Client: The target is a response regulator receiver domain-containing protein from Rhodobacterales: MIRLLHVEDDLDILEITLMALGISGEFEIKQCSSPEDALREVEQFGPDVLLLDLMMPGMSGDILLGKLRTIPSLATTTAIFMTARAQPHEIEALISKGAKDVIVKPFDALTLGDQVKAIFERA

The starting minibinder is: SDDMLEQYLYSLIYYVEEYKKEKENGGDDSFSEKDEKRIEKIMKIIEFLRKKLEEKRKRRRDEDDN

Where do they meet?

Consultant: Two binder helices cover a hydrophobic patch formed by target I16, M19, I23, P106, F107, A109 and L110, with acidic D12 and E15 at one edge. However plausible, all structures and binding effects here are computed, not measured.

Client: Call the running best the template. The opening round swaps binder residues E33K, R38K and N66Q. Only R38 contacts the target, touching I23 and hydrogen-bonding to the L110 backbone. What is the expected effect?

Consultant: Binding is expected to stay about the same, so the template stands. K38 keeps target I23 but loses the hydrogen bond, which suggests that bond is dispensable.

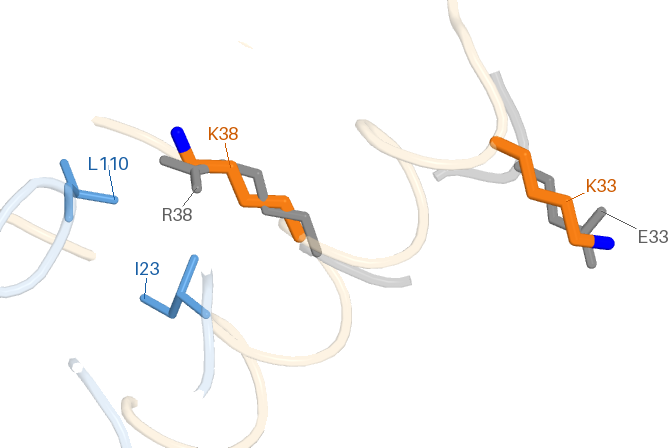
R38K and E33K with target I23 and L110, showing old side chains in gray, new ones in orange and target residues in blue. In every panel, a dashed line is a polar contact in that particular model; the text goes by what most predictions agree on, which may be fewer bonds.

Client: Binder K52 forms a salt bridge with target D12. How does predicted affinity respond to K52R?

Consultant: Predicted affinity rises, and K52R joins the template. The bridge persists, perhaps with better geometry from arginine's broad guanidinium group. Elsewhere, binder Y8 gains a hydrogen bond to the target's F107 backbone, while F48 leaves target I16.

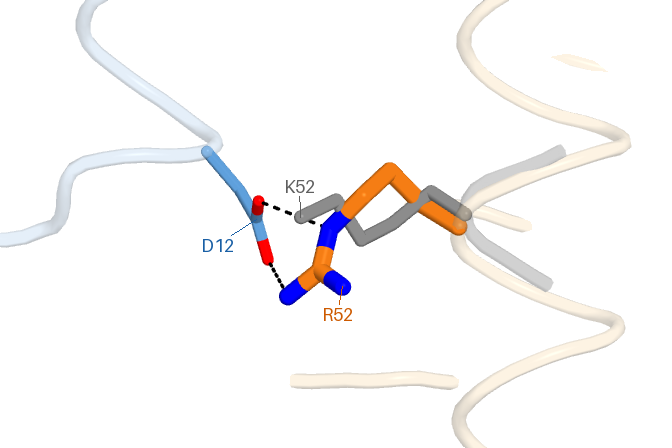
K52R beside target D12.

Client: Besides that bond, Y8 rests against target I16, P106 and F107. Does Y8L enhance affinity over the template?

Consultant: No, predicted affinity is diminished, so Y8 stays. Leucine keeps I16 and F107 but loses P106 and the hydrogen bond. Those losses may outweigh new contacts made by binder M4 and F48.

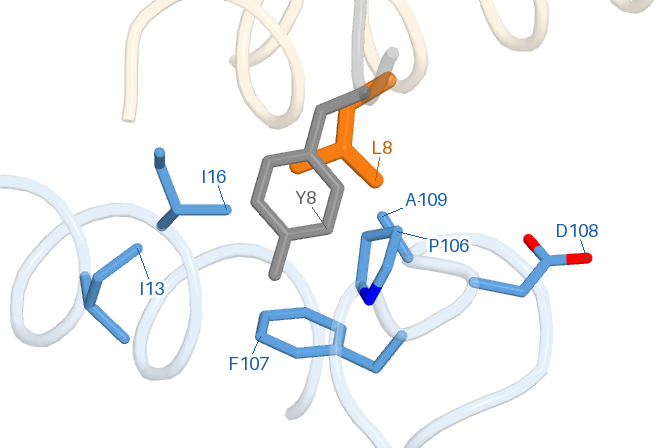
Y8L amid target I13, I16, P106 and F107.

Client: Binder L5 lies against target D12. Up, down or flat for L5I?

Consultant: Down, by prediction, and the swap is dropped. Isoleucine only grazes D12, possibly because branching nearer the backbone changes its reach.

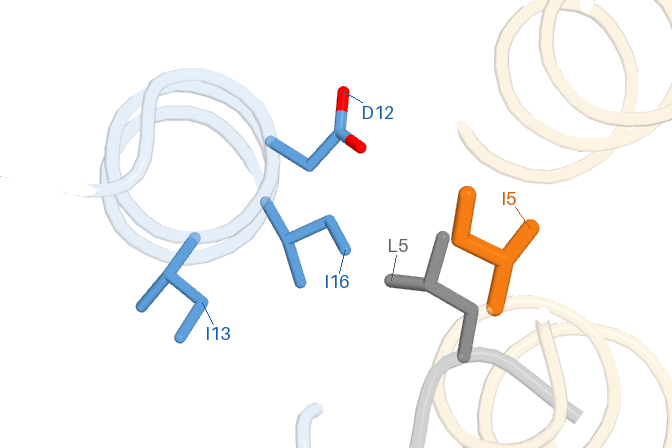
L5I with target D12, I13 and I16.

Client: True or false: L5F, at that same contact with target D12, would alter recognition.

Consultant: True; recognition is predicted to suffer, so L5 stays. Phenylalanine still meets D12, and binder I42 gains target I23, so the contacts don't explain the loss. Leucine's shape may simply fit better than either replacement.

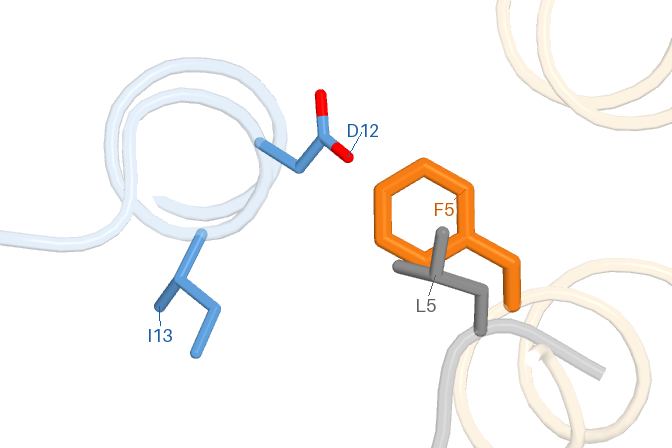
L5F with target D12 and I13.

Client: Binder F48 covers target E15 and M19. Is F48K worth it?

Consultant: Probably not; binding is predicted to fall, and F48 stays. Lysine keeps M19 but loses E15, forming no salt bridge despite its charge. Other contacts shift, including the loss of binder K41's hydrogen bond to target G22. A broad ring likely covers this surface better.

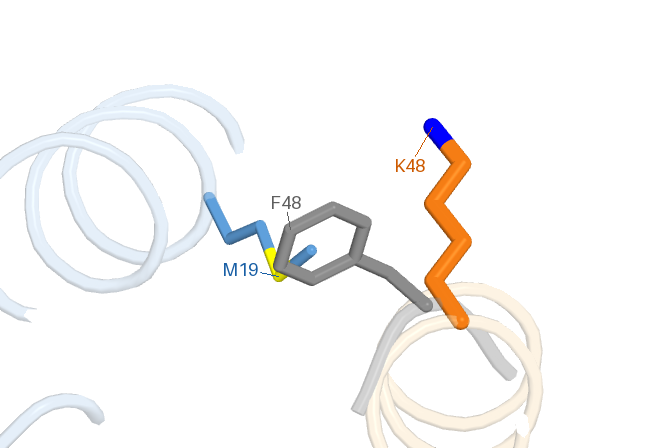
F48K near target M19, with the old binder laid onto the new pose.

Client: Next come R38I, K51R and N66Q. R38 meets target I23 and the L110 backbone; the others have no lasting contact. What effect should I expect?

Consultant: They are expected to enhance binding, and all three enter the template. I38 sits against I23 without the backbone bond, while binder F48 regains target I16 and I45 loses target I23. A hydrophobic neighbor plausibly suits I23, but no single swap can take the credit.

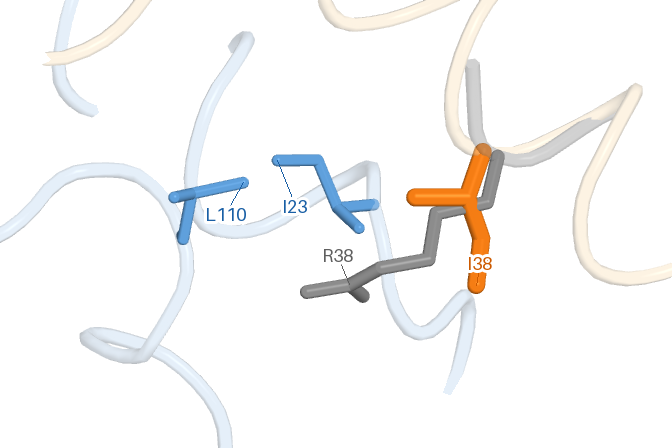
R38I with target I23 and L110.

Client: Binder N25 has no consistent partner on the target. Describe predicted affinity after N25R.

Consultant: Predicted affinity holds steady, and the template is unchanged. Arginine finds no partner either, which probably explains it.

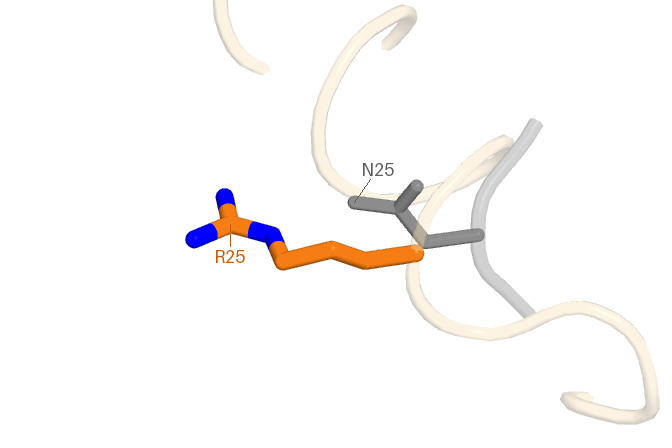
N25R, with no target residue near enough to draw.

Client: Binder L49 touches target I16. Does L49I show enhanced affinity?

Consultant: Yes, modelled affinity is enhanced, and L49I is carried forward. I49 still meets I16, while binder F48 gains target D12 and K41 loses a hydrogen bond to the target's I23 backbone. The different branching may settle the neighboring ring more favorably.

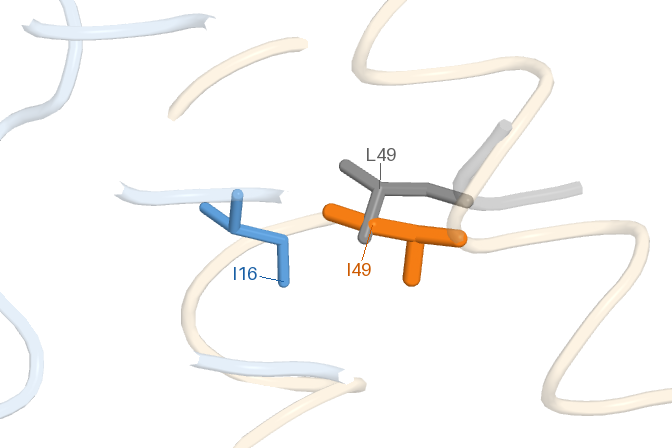
L49I beside target I16.

Client: Now Q7G, Y8L and S11P. Q7 touches target P106, Y8 currently meets target I13, P106 and F107, and S11 has no stable contact. Up, down or flat?

Consultant: Up, in the prediction, so the template takes all three. G7 only brushes P106, L8 meets I16, P106 and F107, and P11 has no partner. Y8L alone is unfavorable in the earlier template, so context seems to matter. Glycine and proline both tend to disrupt helices and might reposition L8, though that is inference.

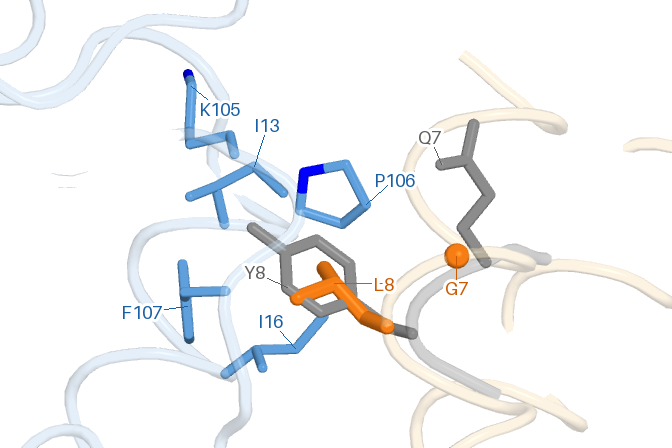
Y8L and Q7G with target I13, I16, K105, P106 and F107.

Client: Binder L8 has those contacts, I45 touches target M19, and R52 bridges to target D12. True or false: L8K, I45N and R52A together would alter recognition.

Consultant: True; predicted recognition is severely impaired, and none is kept. No reliable binding pose emerges, so new contacts are unknown. Making two hydrophobic contacts polar while removing a salt bridge could be the cause.

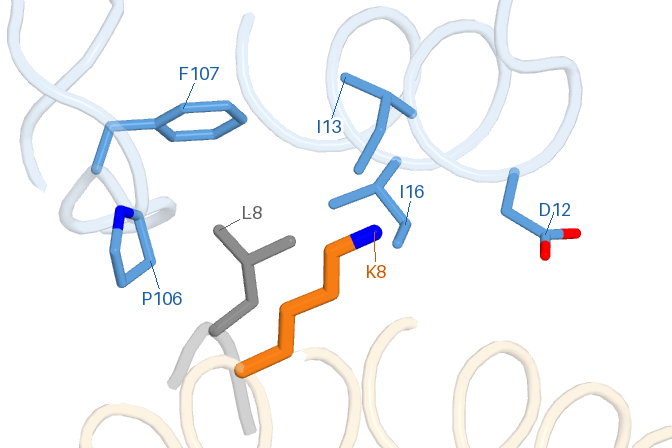
L8K near target I16, P106 and F107, with the variant laid onto the earlier design's pose.

Client: I'm considering L12V, Y15F and R52H. The old residues contact target A109, L110 and D12, respectively. Worth it?

Consultant: Probably not; binding is predicted to fall sharply, so the template stands. The variant cannot be placed with confidence. Valine is shorter, phenylalanine lacks the hydroxyl and histidine is mostly uncharged; any of these might contribute.

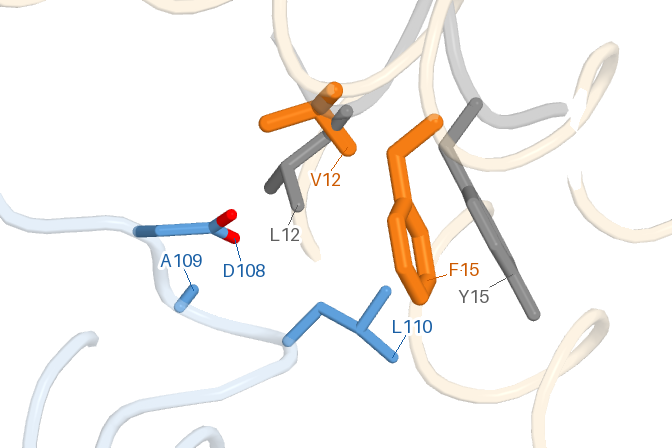
L12V and Y15F near target D108, A109 and L110, with the variant laid onto the earlier design's pose.

Client: Binder F48 now spans target D12, E15, I16 and M19. Briefly, what is expected from F48N?

Consultant: It is expected to diminish binding greatly, and is discarded. Asparagine merely skims E15, and other contacts rearrange, with binder I42 losing target L110. As with lysine, a polar side chain seems a poor substitute for the ring.

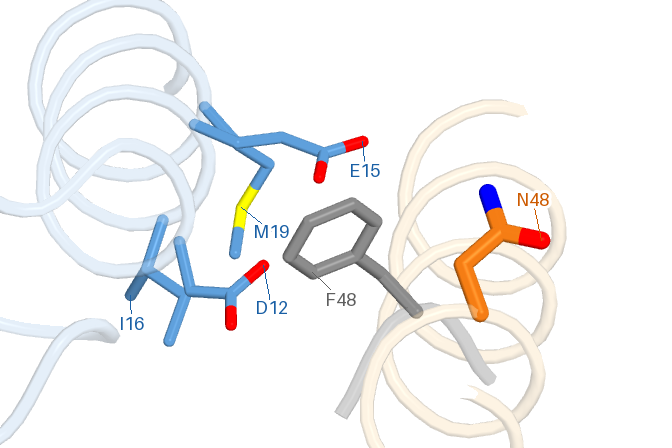
F48N with target D12, E15, I16 and M19.

Client: Binder E33 doesn't steadily engage the target. What happens to predicted affinity with E33P?

Consultant: Predicted affinity stays level, and the template keeps E33. Proline makes no lasting contact either, so this position appears tolerant.

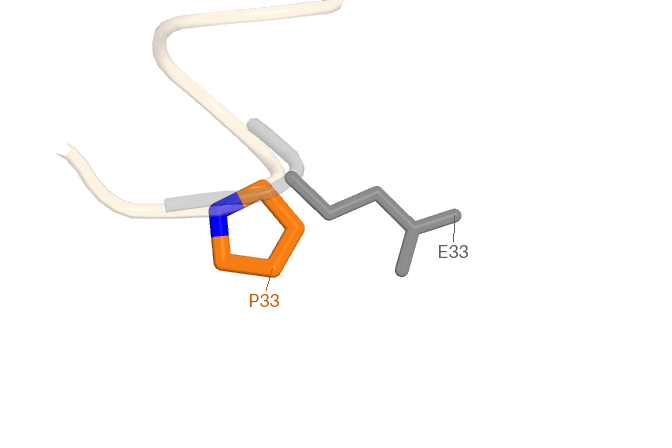
E33P, with no target residue close enough to show.

Client: Take L8F, I45A and R52M. L8 meets target I16, P106 and F107, I45 meets target M19, and R52 pairs with target D12. Is affinity enhanced?

Consultant: No, computed affinity is greatly diminished, and the template stands. Without a trustworthy pose, I can only suggest crowding at binder position 8, a gap at 45 or the missing charge at 52.

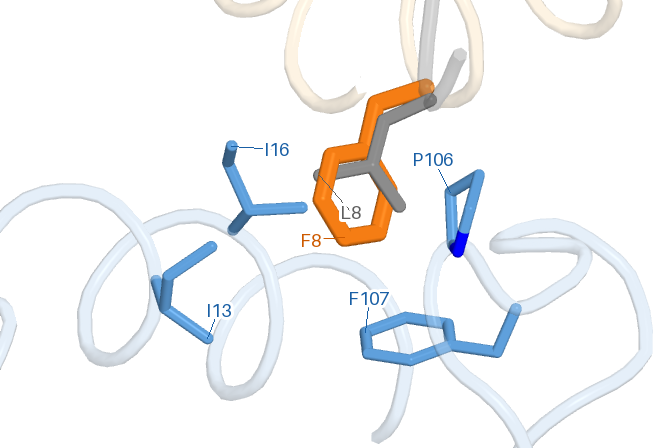
L8F with target I13, I16, P106 and F107.

Client: Consider G7D, K41E and I45L. G7 grazes target P106, K41 touches target I23 and hydrogen-bonds to the G22 and I23 backbone, and I45 meets target M19. Up, down or flat?

Consultant: Down, as modelled, so none is adopted. D7 reaches P106 and L45 adds target I16, but E41 loses the hydrogen bonds, and binder I38 and F48 lose target I23 and D12, respectively. Glutamate cannot donate to backbone carbonyls, a plausible cause that this round doesn't isolate.

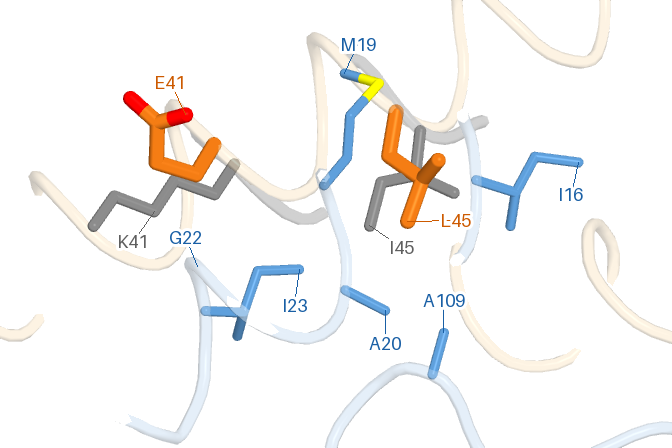
I45L and K41E with target I16, M19, G22 and I23.

Client: Binder S1 has no regular contact, I38 touches target I23, and R52 bridges to target D12. True or false: S1D, I38L and R52Y would alter recognition.

Consultant: True; recognition is predicted to be far poorer, with no dependable pose, and the swaps are dropped. Losing the bridge is a likely factor. Every round that replaces R52 fares badly, although each includes other swaps.

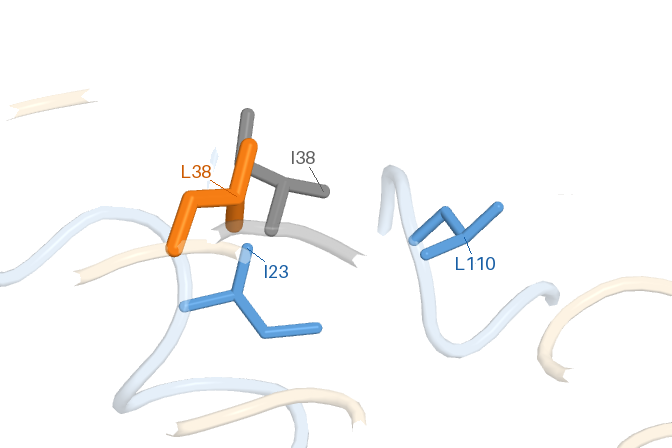
I38L with target I23 and L110.

Client: Which design is best overall?

Consultant: The template carrying Q7G, Y8L, S11P, R38I, L49I, K51R, K52R and N66Q. It is predicted to bind far better than the start, with a confidently modelled interface.

Its sequence is: SDDMLEGLLYPLIYYVEEYKKEKENGGDDSFSEKDEKIIEKIMKIIEFIRRRLEEKRKRRRDEDDQ

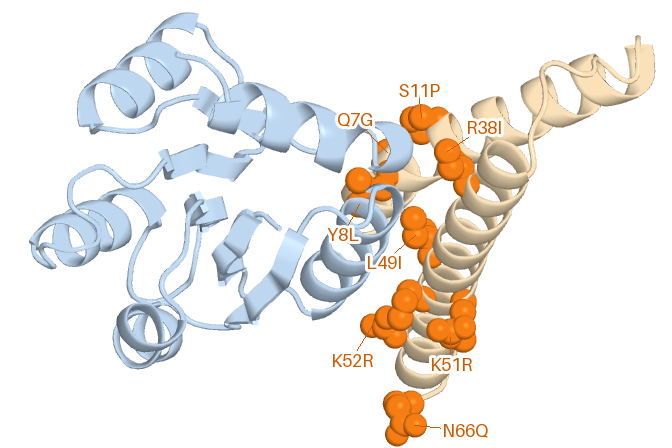
The final complex, with the target pale blue, the binder pale orange and side chains that differ from the start as orange spheres.

Client: What does this target want from a binder?

Consultant: The predictions favor a hydrophobic face with positive charges at its edges. On the binder's first helix, M4, L8, L12 and Y15 follow the target from K105 to L110, although leucine at 8 is favored only in the design that also has G7 and P11. On the second, aliphatic I38, I42, I45 and I49 cover target I23, L110, M19 and I16, alongside a large aromatic ring at 48. At the edges, binder R52 and K56 pair with target D12, with arginine preferred over lysine at 52, and K41 donates hydrogen bonds to the target backbone at G22 and I23.

Single swaps argue against lysine or asparagine at binder position 48, and isoleucine or phenylalanine at 5. Combined swaps argue, less directly, against removing the charge at 52, reversing it at 41, or making 8 and 45 polar. The swaps at 25 and 33, which lack lasting target contacts, offer no predicted gain.